A nanobody against DNA polymerase beta subunit

The nanobody covered a surface of DNA polymerase beta subunit made of a helix end, the proline- and tyrosine-bearing loop that follows it, and a neighboring loop and helix rich in glutamates. All structures here were modelled, and each effect came from comparing computed interfaces, not from measurement.

Target: MTKLSISNSDKKILEQILSKYPYRFYAYGSRTKGTARKYSDLDLCYQEEIPSYVLIEIKKDLEESNLPFIVELVNWKYMRPTFQKMIKKDLLPLS

Starting nanobody: EVQLVESGGGLVQAGDSLRLSCTASGRVSRIPSAAWFRQAPGKEREFVSVIIRSSGRTDYADSVRGRFSISADSAKNTVYLQMNSLKPEDTAVYYCAVRIRTLDDYGRVLPAYLHWGQGTQVTVSS

Predicted complex (target, then binder):
């Protein structure tokens, strides 16, 4: 029962932004575990290198959007190994 | 229904050029973005180049900047990587990752899903 805990309209906004970029994003944290509050951050990670100017562009698109929560982007490779192990089975690939 | 086919790899000498192609088949409406990655034996897959059509941005890994050029041809649903002044360290399997936007049978725009190619080998002998 791994589902992203966001509204359908917010999911559409998120997908429209992320589909501009040739990278796969994965959700983790409270919004994949059913513990999210209404305004909890959406935690996303990515595994492939994203050049800094492209990453800035993605962050700006997310910040300027109508999403009602902050979207955090984290490079999987820089997460602590113990944290990676803890969340790996709960990673939810986005479109 | 949508498939990506990579081509253009091969064995060449240092200093040579190659052009890789990544062609989307199917009912393709648009390719909003694409990237090339490569993986040498015993190494992690690494970024090579990216093109973002909405902003017009292209970017390159430092190791290929000035030698490689990414482009796209919307009419052919194809993304290219022009590789000039090839070096032995460019030897790798090259993969394209492409956002592909399609239409359904009613002409409605579907989300642009990310697709990966199968990989094409480039070998540069010294």
């Amino acid at each position: 029962m791994t589902k992203l805990s966001i509204s359908n309209s917010d999911k559409k906004i998120l997908e429209q932004i992320l589909s501009k970029y040739p990278y796969r994003f994965y959700a983790y944290g409270s919004r994949t575990k059913g513990t999210a509050r209404k305004y909890s951050d959406l935690d996303l990670c990515y595994q492939e290198e994203i050049p800094s100017y492209v990453l800035i562009e993605i962050k700006k698109d997310l910040e300027e959007s109508n999403l009602p929560f902050i979207v955090e982007l984290v490079n999987w490779k820089y997460m602590r190994p113990t944290f990676q192990k803890m969340i790996k089975k709960d990673l939810l690939p986005l479109s | 229904e949508v498939q990506l086919v990579e081509s253009g790899g091969g064995l060449v000498q240092a200093g040579d050029s190659l052009r890789l192609s990544c062609t989307a088949s199917g009912r393709v409406s648009r390719i909003p973005s694409a990237a090339w990655f490569r993986q040498a034996p015993g190494k992690e897959r690494e970024f090579v180049s990216v093109i973002i059509r909405s902003s017009g941005r292209t970017d390159y890994a430092d190791s290929v900047r000035g030698r490689f050029s990414i482009s796209a041809d919307s009419a052919k649903n194809t993304v290219y990587l022009q590789m000039n002044s090839l070096k032995p360290e460019d030897t790798a399997v090259y993969y394209c990752a492409v956002r592909i936007r399609t239409l359904d049978d009613y002409g409605r725009v579907l989300p642009a899903y990310l697709h990966w190619g199968q990989g094409t080998q480039v070998t540069v002998s010294s």

Numbering runs sequentially along each chain, not by an antibody scheme. In the starting model, the target's Tyr21, Pro22 and Tyr23 lay against residues from all three of the binder's CDR loops. The binder's framework residues Glu44 and Arg45 formed salt bridges with target Lys77 and Glu48, respectively. Each candidate was built on the best design so far, the working design, and compared with it.

1. With valine in place of Pro32 in CDR1 and proline in place of Arg99 in CDR3, predicted binding was greatly reduced. No reliable complex emerged. Pro32 had only grazed the target, whereas Arg99 had hydrogen-bonded to the backbone of target Tyr21 and Tyr23. Proline cannot donate such bonds, a plausible cause, though either substitution could have contributed.

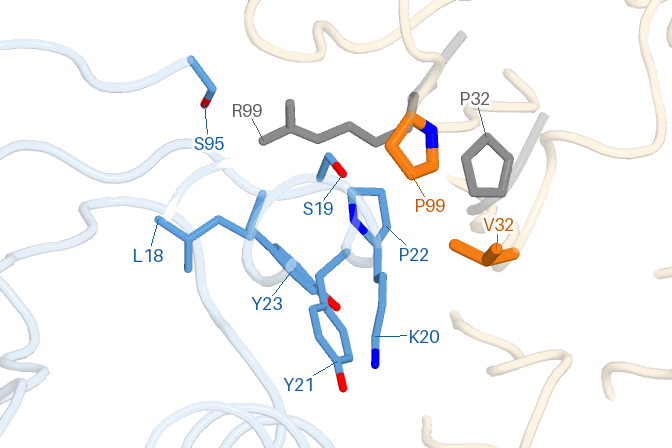
Pro99 and Val32 near target Ser19 to Tyr23, with old side chains gray, new ones orange and target residues blue. Here and below, any dashes link polar atoms that lie close in one sampled model; only those that persist from model to model count as bonds in the text.

2. Tryptophan in place of Ala35 in CDR1, with threonine in place of Leu114 in CDR3, made a far poorer predicted binder. Both original residues had rested on target Pro22, and Leu114 also on Tyr23 and Arg24. The model found no convincing placement, perhaps because tryptophan crowded the proline or threonine covered too little of the loop.

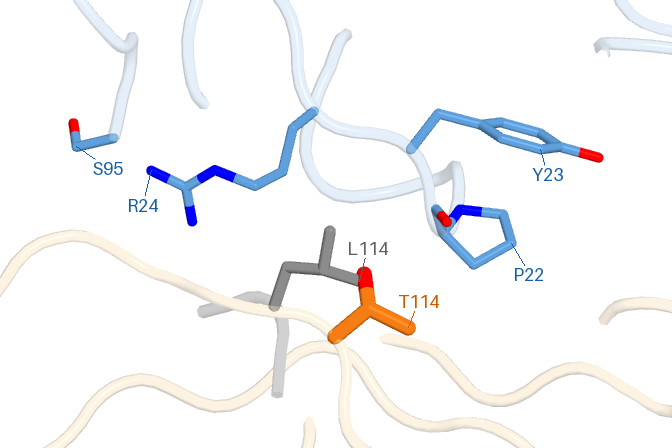
Thr114 beside target Pro22, Tyr23 and Arg24.

3. Computed binding fell sharply with phenylalanine in place of Ser33 in CDR1 and valine in place of Ile52 in CDR2. Both had lain against target Tyr21 and Pro22, with Ser33 also hydrogen-bonding to the backbone of Lys20. The pose became uncertain; the ring may have lacked room, or valine may have fallen short.

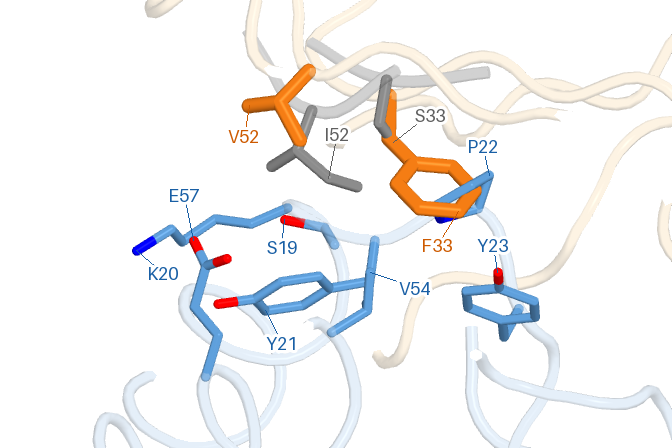
Phe33 and Val52 overlaid on the earlier pose, near target Tyr21 and Pro22.

4. Glutamate in place of Ser54 in CDR2 improved predicted binding. The serine had hardly reached target Lys20 and Glu57. The longer, negatively charged glutamate lay along Lys20 and formed a salt bridge with it, which probably explained the gain. This candidate became the working design.

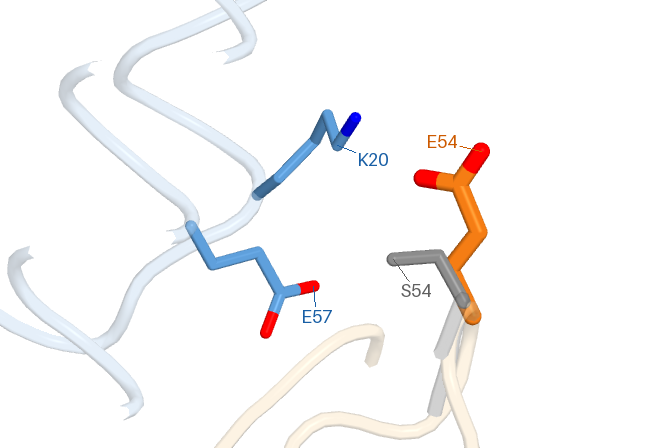
Glu54 of the binder with target Lys20 and Glu57.

5. Asparagine in place of Ala35, together with methionine in place of Asp59 in CDR2, was computed to be strongly unfavorable. Ala35 had touched target Pro22 and Asp59 target Pro51, but the candidate had no dependable pose. A larger, polar group may have suited Pro22 poorly, although methionine's part could not be separated.

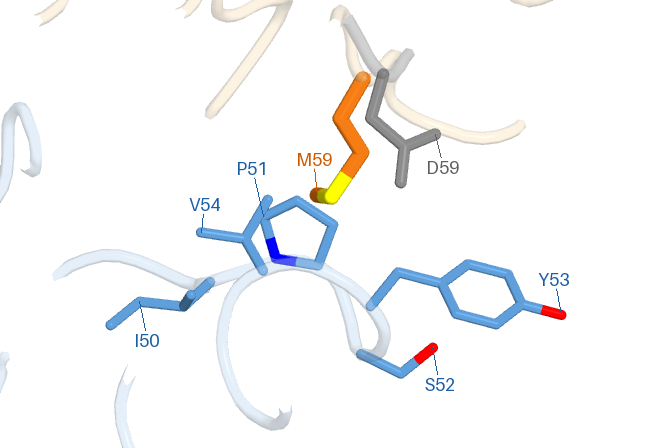
Met59 overlaid on the earlier pose, near target Pro51 and Tyr53.

6. The next candidate carried asparagine in place of Pro32, serine in place of Glu54 and lysine in place of Arg99. It was expected to reduce affinity greatly. The substitutions removed the acid paired with target Lys20 and altered the hydrogen-bond donor facing the Tyr21 loop. Without a credible complex, the loss could not be assigned to any one.

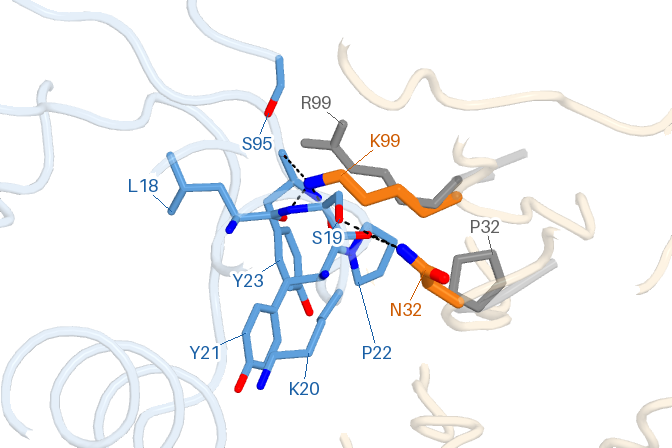
Lys99 and Asn32 beside target Leu18 to Tyr23.

7. Alanine in place of Ile52 and lysine in place of Leu114 sent computed binding far down. These two hydrophobic residues had both contacted target Pro22, and without them the model could not place the nanobody confidently. Alanine offered less packing surface, and lysine may have been repelled by target Arg24.

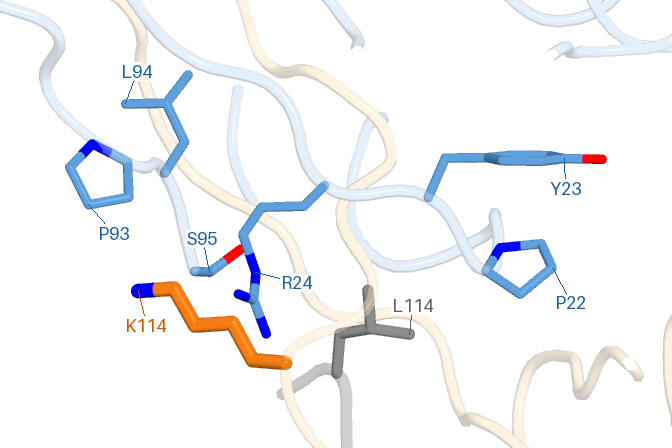
Lys114 overlaid on the earlier pose, near target Pro22, Tyr23 and Arg24.

8. Isoleucine in place of Ser33, threonine in place of Ile52 and leucine in place of Arg57 in CDR2 greatly reduced predicted binding. The binder's Arg57 had lain across target Tyr53 and Val54 and paired with Glu57, a charge interaction leucine cannot make. Both other substitutions faced target Tyr21 and Pro22, so the unresolved pose had several possible causes.

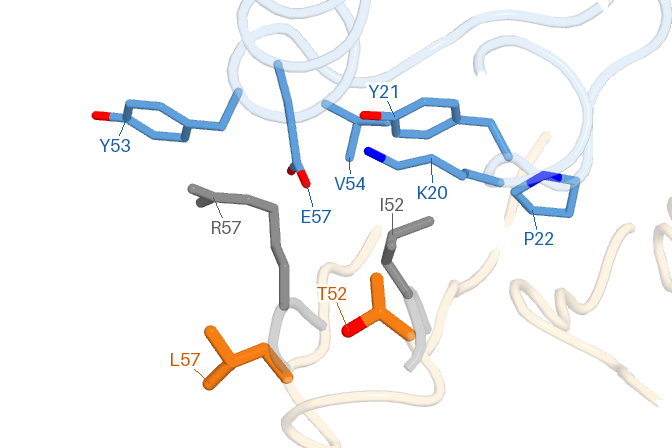
Leu57 and Thr52 overlaid on the earlier pose, near target Pro22, Tyr53 and Glu57.

9. A candidate with phenylalanine in place of Ser33 and methionine in place of both Ile52 and Arg57 was a much poorer predicted binder. No trustworthy complex was found. Methionine kept position 52 hydrophobic, but the candidate again put bulk beside target Pro22 and removed the positive charge facing target Glu57.

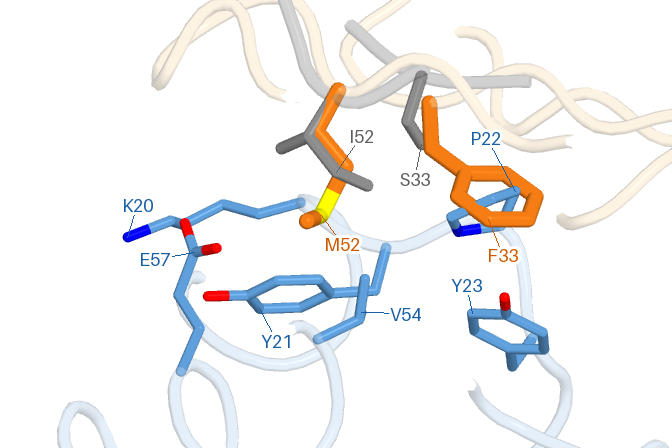
Phe33 and Met52 overlaid on the earlier pose, near target Tyr21 and Pro22.

10. Lysine in place of Arg99, on its own, reduced predicted binding. Yet lysine kept the hydrogen bonds to the backbone of target Tyr21 and Tyr23 and added others to that of Leu18 and Ser95. The binder's Arg101 and Ala112 also gained contact with target Ser19. The contacts did not explain the decline.

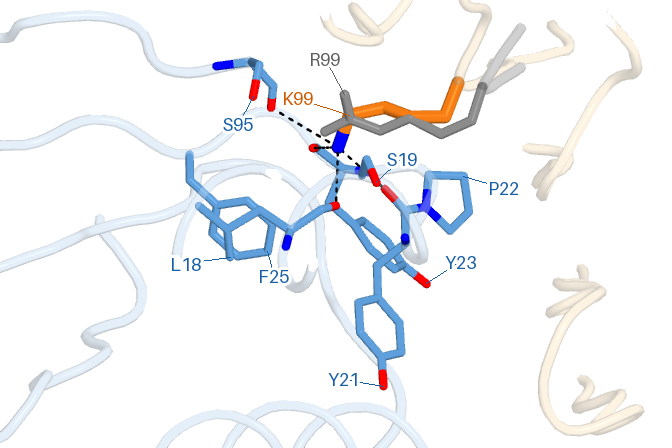
Lys99 with target Leu18, Tyr21, Tyr23 and Ser95.

11. Glutamine in place of Ser33, aspartate in place of Glu54 and phenylalanine in place of Ser55 in CDR2 were together computed to be highly unfavorable. The pose was again unreliable. Phenylalanine could not reproduce Ser55's hydrogen bond to target Glu57, the shorter acid may have missed target Lys20, and glutamine may have crowded Pro22.

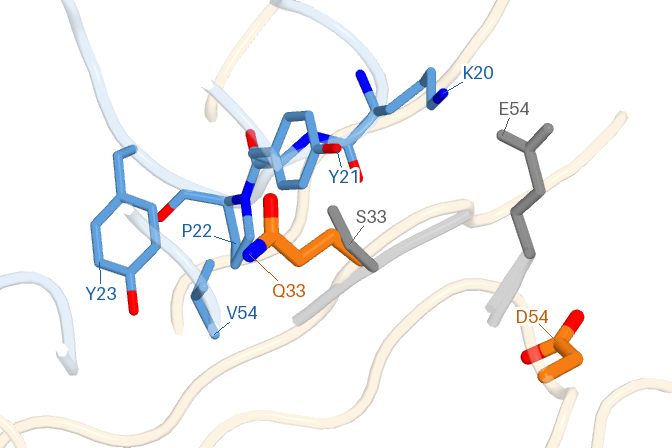
Gln33 and Asp54 overlaid on the earlier pose, near target Lys20 to Pro22.

12. With lysine in place of Arg99 and glutamate in place of Tyr113 in CDR3, computed binding went up. Lys99 hydrogen-bonded to the backbone of target Leu18, Tyr21 and Tyr23. Tyr113 had rested on target Ser95, whereas glutamate made no lasting contact. Elsewhere, the binder's Arg101 engaged target Glu15 and Ser19, and its Val50 shifted from target Tyr23 to Pro51. Since lysine alone had been unfavorable, Glu113 made the difference here, possibly by letting CDR3 settle differently. Both entered the working design.

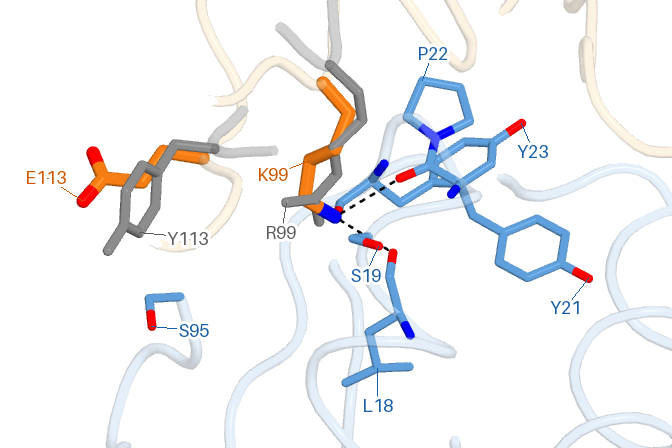
Lys99 and Glu113 near target Leu18, Tyr21, Tyr23 and Ser95.

13. Glycine in place of Ser33 left predicted binding essentially unchanged. The hydrogen bond to the backbone of target Lys20 disappeared, along with most of this position's packing. The binder's Pro32 now lay against Lys20 and its Lys99 against Pro22, apparently compensating. The working design kept serine.

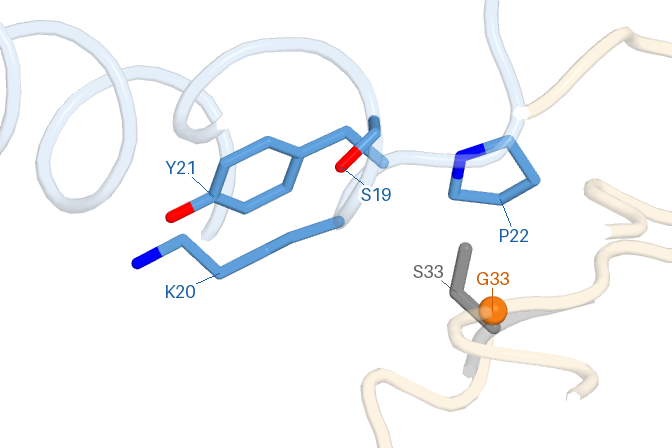
Gly33 beside target Lys20, Tyr21 and Pro22.

14. Histidine in place of Glu54, leucine in place of Arg57 and isoleucine in place of Leu114 were expected to reduce affinity substantially. Ile114 still covered target Pro22, Tyr23 and Arg24. His54 touched target Lys20 without a salt bridge, while Leu57 retained target Tyr53 but lost Val54 and Glu57. The binder's Val50 also left target Pro51. The two missing charge pairs offered a likely explanation, though neither was isolated.

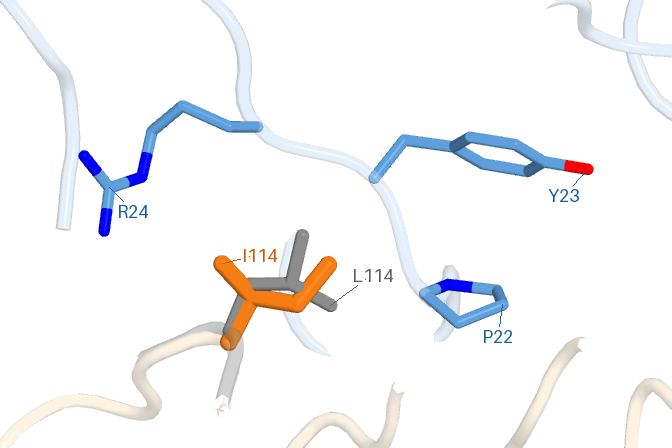
Ile114 against target Pro22, Tyr23 and Arg24.

15. Asparagine in place of Pro32 with serine in place of Glu54 gave a far poorer predicted binder. The model settled on no clear pose. Both positions bordered target Lys20, and losing the salt bridge while freeing the CDR1 backbone from proline's constraint may have been too much for this design.

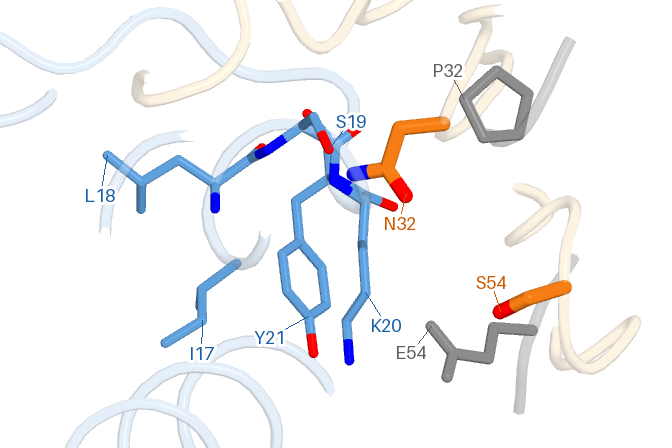
Ser54 and Asn32 overlaid on the earlier pose, near target Ser19 and Lys20.

16. Predicted binding was greatly reduced by glycine in place of Lys99. This lone substitution removed the side chain that had bonded to the backbone of target Leu18, Tyr21 and Tyr23, and no confident complex remained. That suggested an anchoring role for a long, positive donor among backbone carbonyls, although glycine could also have loosened CDR3.

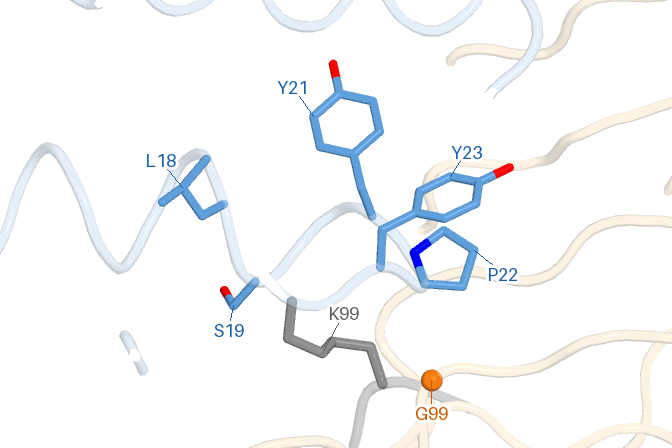
Gly99 facing target Leu18, Tyr21 and Tyr23.

17. Three CDR1 substitutions, lysine in place of Arg30, asparagine in place of Pro32 and glycine in place of Ser33, were expected to enhance affinity. Position 30 stayed clear of the target. Asn32 lay against target Ser19 and Lys20 and hydrogen-bonded to the backbone of Ser19, while Gly33 gave up serine's bond and Lys99 again reached target Pro22. Glycine alone had been neutral, so asparagine was a plausible contributor. Its earlier unfavorable appearances, both with Ser33 and Ser54, suggested that its neighbors mattered. All three joined the working design.

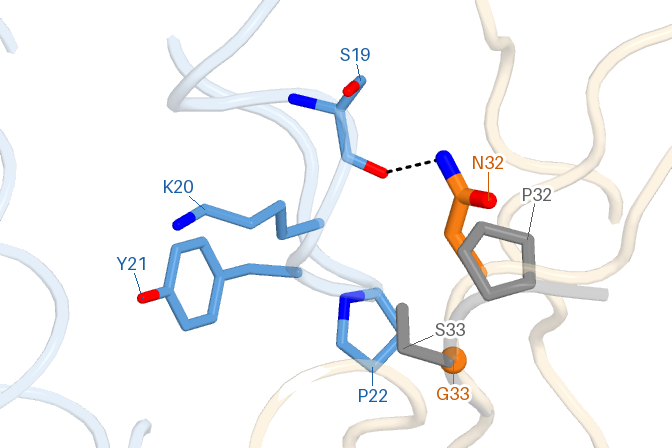
Gly33 and Asn32 beside target Ser19 to Pro22.

18. With isoleucine in place of Val28 in CDR1, serine in place of Glu54 and asparagine in place of Arg108 in CDR3, computed binding stayed about level. Positions 28 and 108 made no persistent target contact before or after. Ser54 lost the salt bridge to target Lys20, which evidently mattered less here, unless the other substitutions offset its loss. The working design was retained.

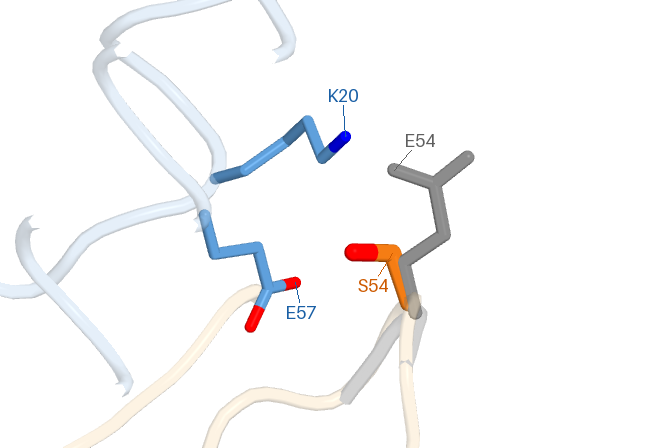
Ser54 of the binder with target Lys20 and Glu57.

The best design was candidate 17, carrying Lys30, Asn32, Gly33, Glu54, Lys99 and Glu113. It was a far better predicted binder than the starting nanobody, with a confidently modelled interface.

Final nanobody: EVQLVESGGGLVQAGDSLRLSCTASGRVSKINGAAWFRQAPGKEREFVSVIIRESGRTDYADSVRGRFSISADSAKNTVYLQMNSLKPEDTAVYYCAVKIRTLDDYGRVLPAELHWGQGTQVTVSS

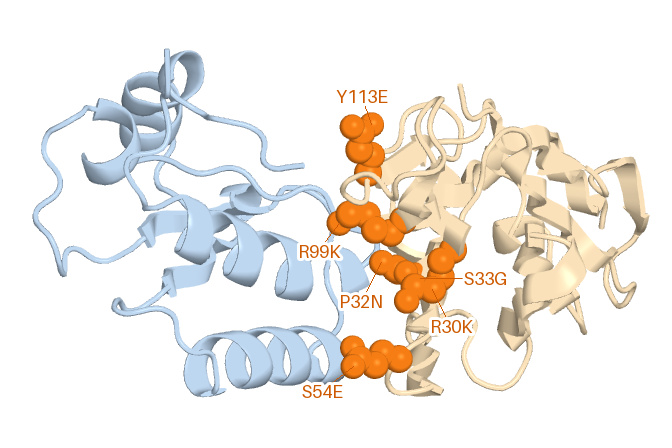
The final complex, with the target pale blue, the binder pale orange and side chains differing from the start as orange spheres.

The predictions favored a binder that satisfied the exposed backbone from target Leu18 to Tyr23 and surrounded Pro22 with closely fitting nonpolar groups. Binder position 99 called for a long, positive donor: arginine, or lysine when accompanied by Glu113. Ala35, Val50, Ile52 and Leu114 supplied the packing, and asparagine at 32 suited target Ser19 in a design with glycine at 33.

Around that center, the favored designs matched charges: binder Arg57 with target Glu57, Arg101 with Glu15, and Glu54 with Lys20, although the last was dispensable in one setting. The framework salt bridges persisted but were never tested. The predictions argued against proline or glycine at 99, side chains larger than serine at 33 or alanine at 35, smaller or polar residues at 52 and 114, and neutral ones at 57. Apart from glycine at 99, these warnings rested on combined substitutions and remained inferences.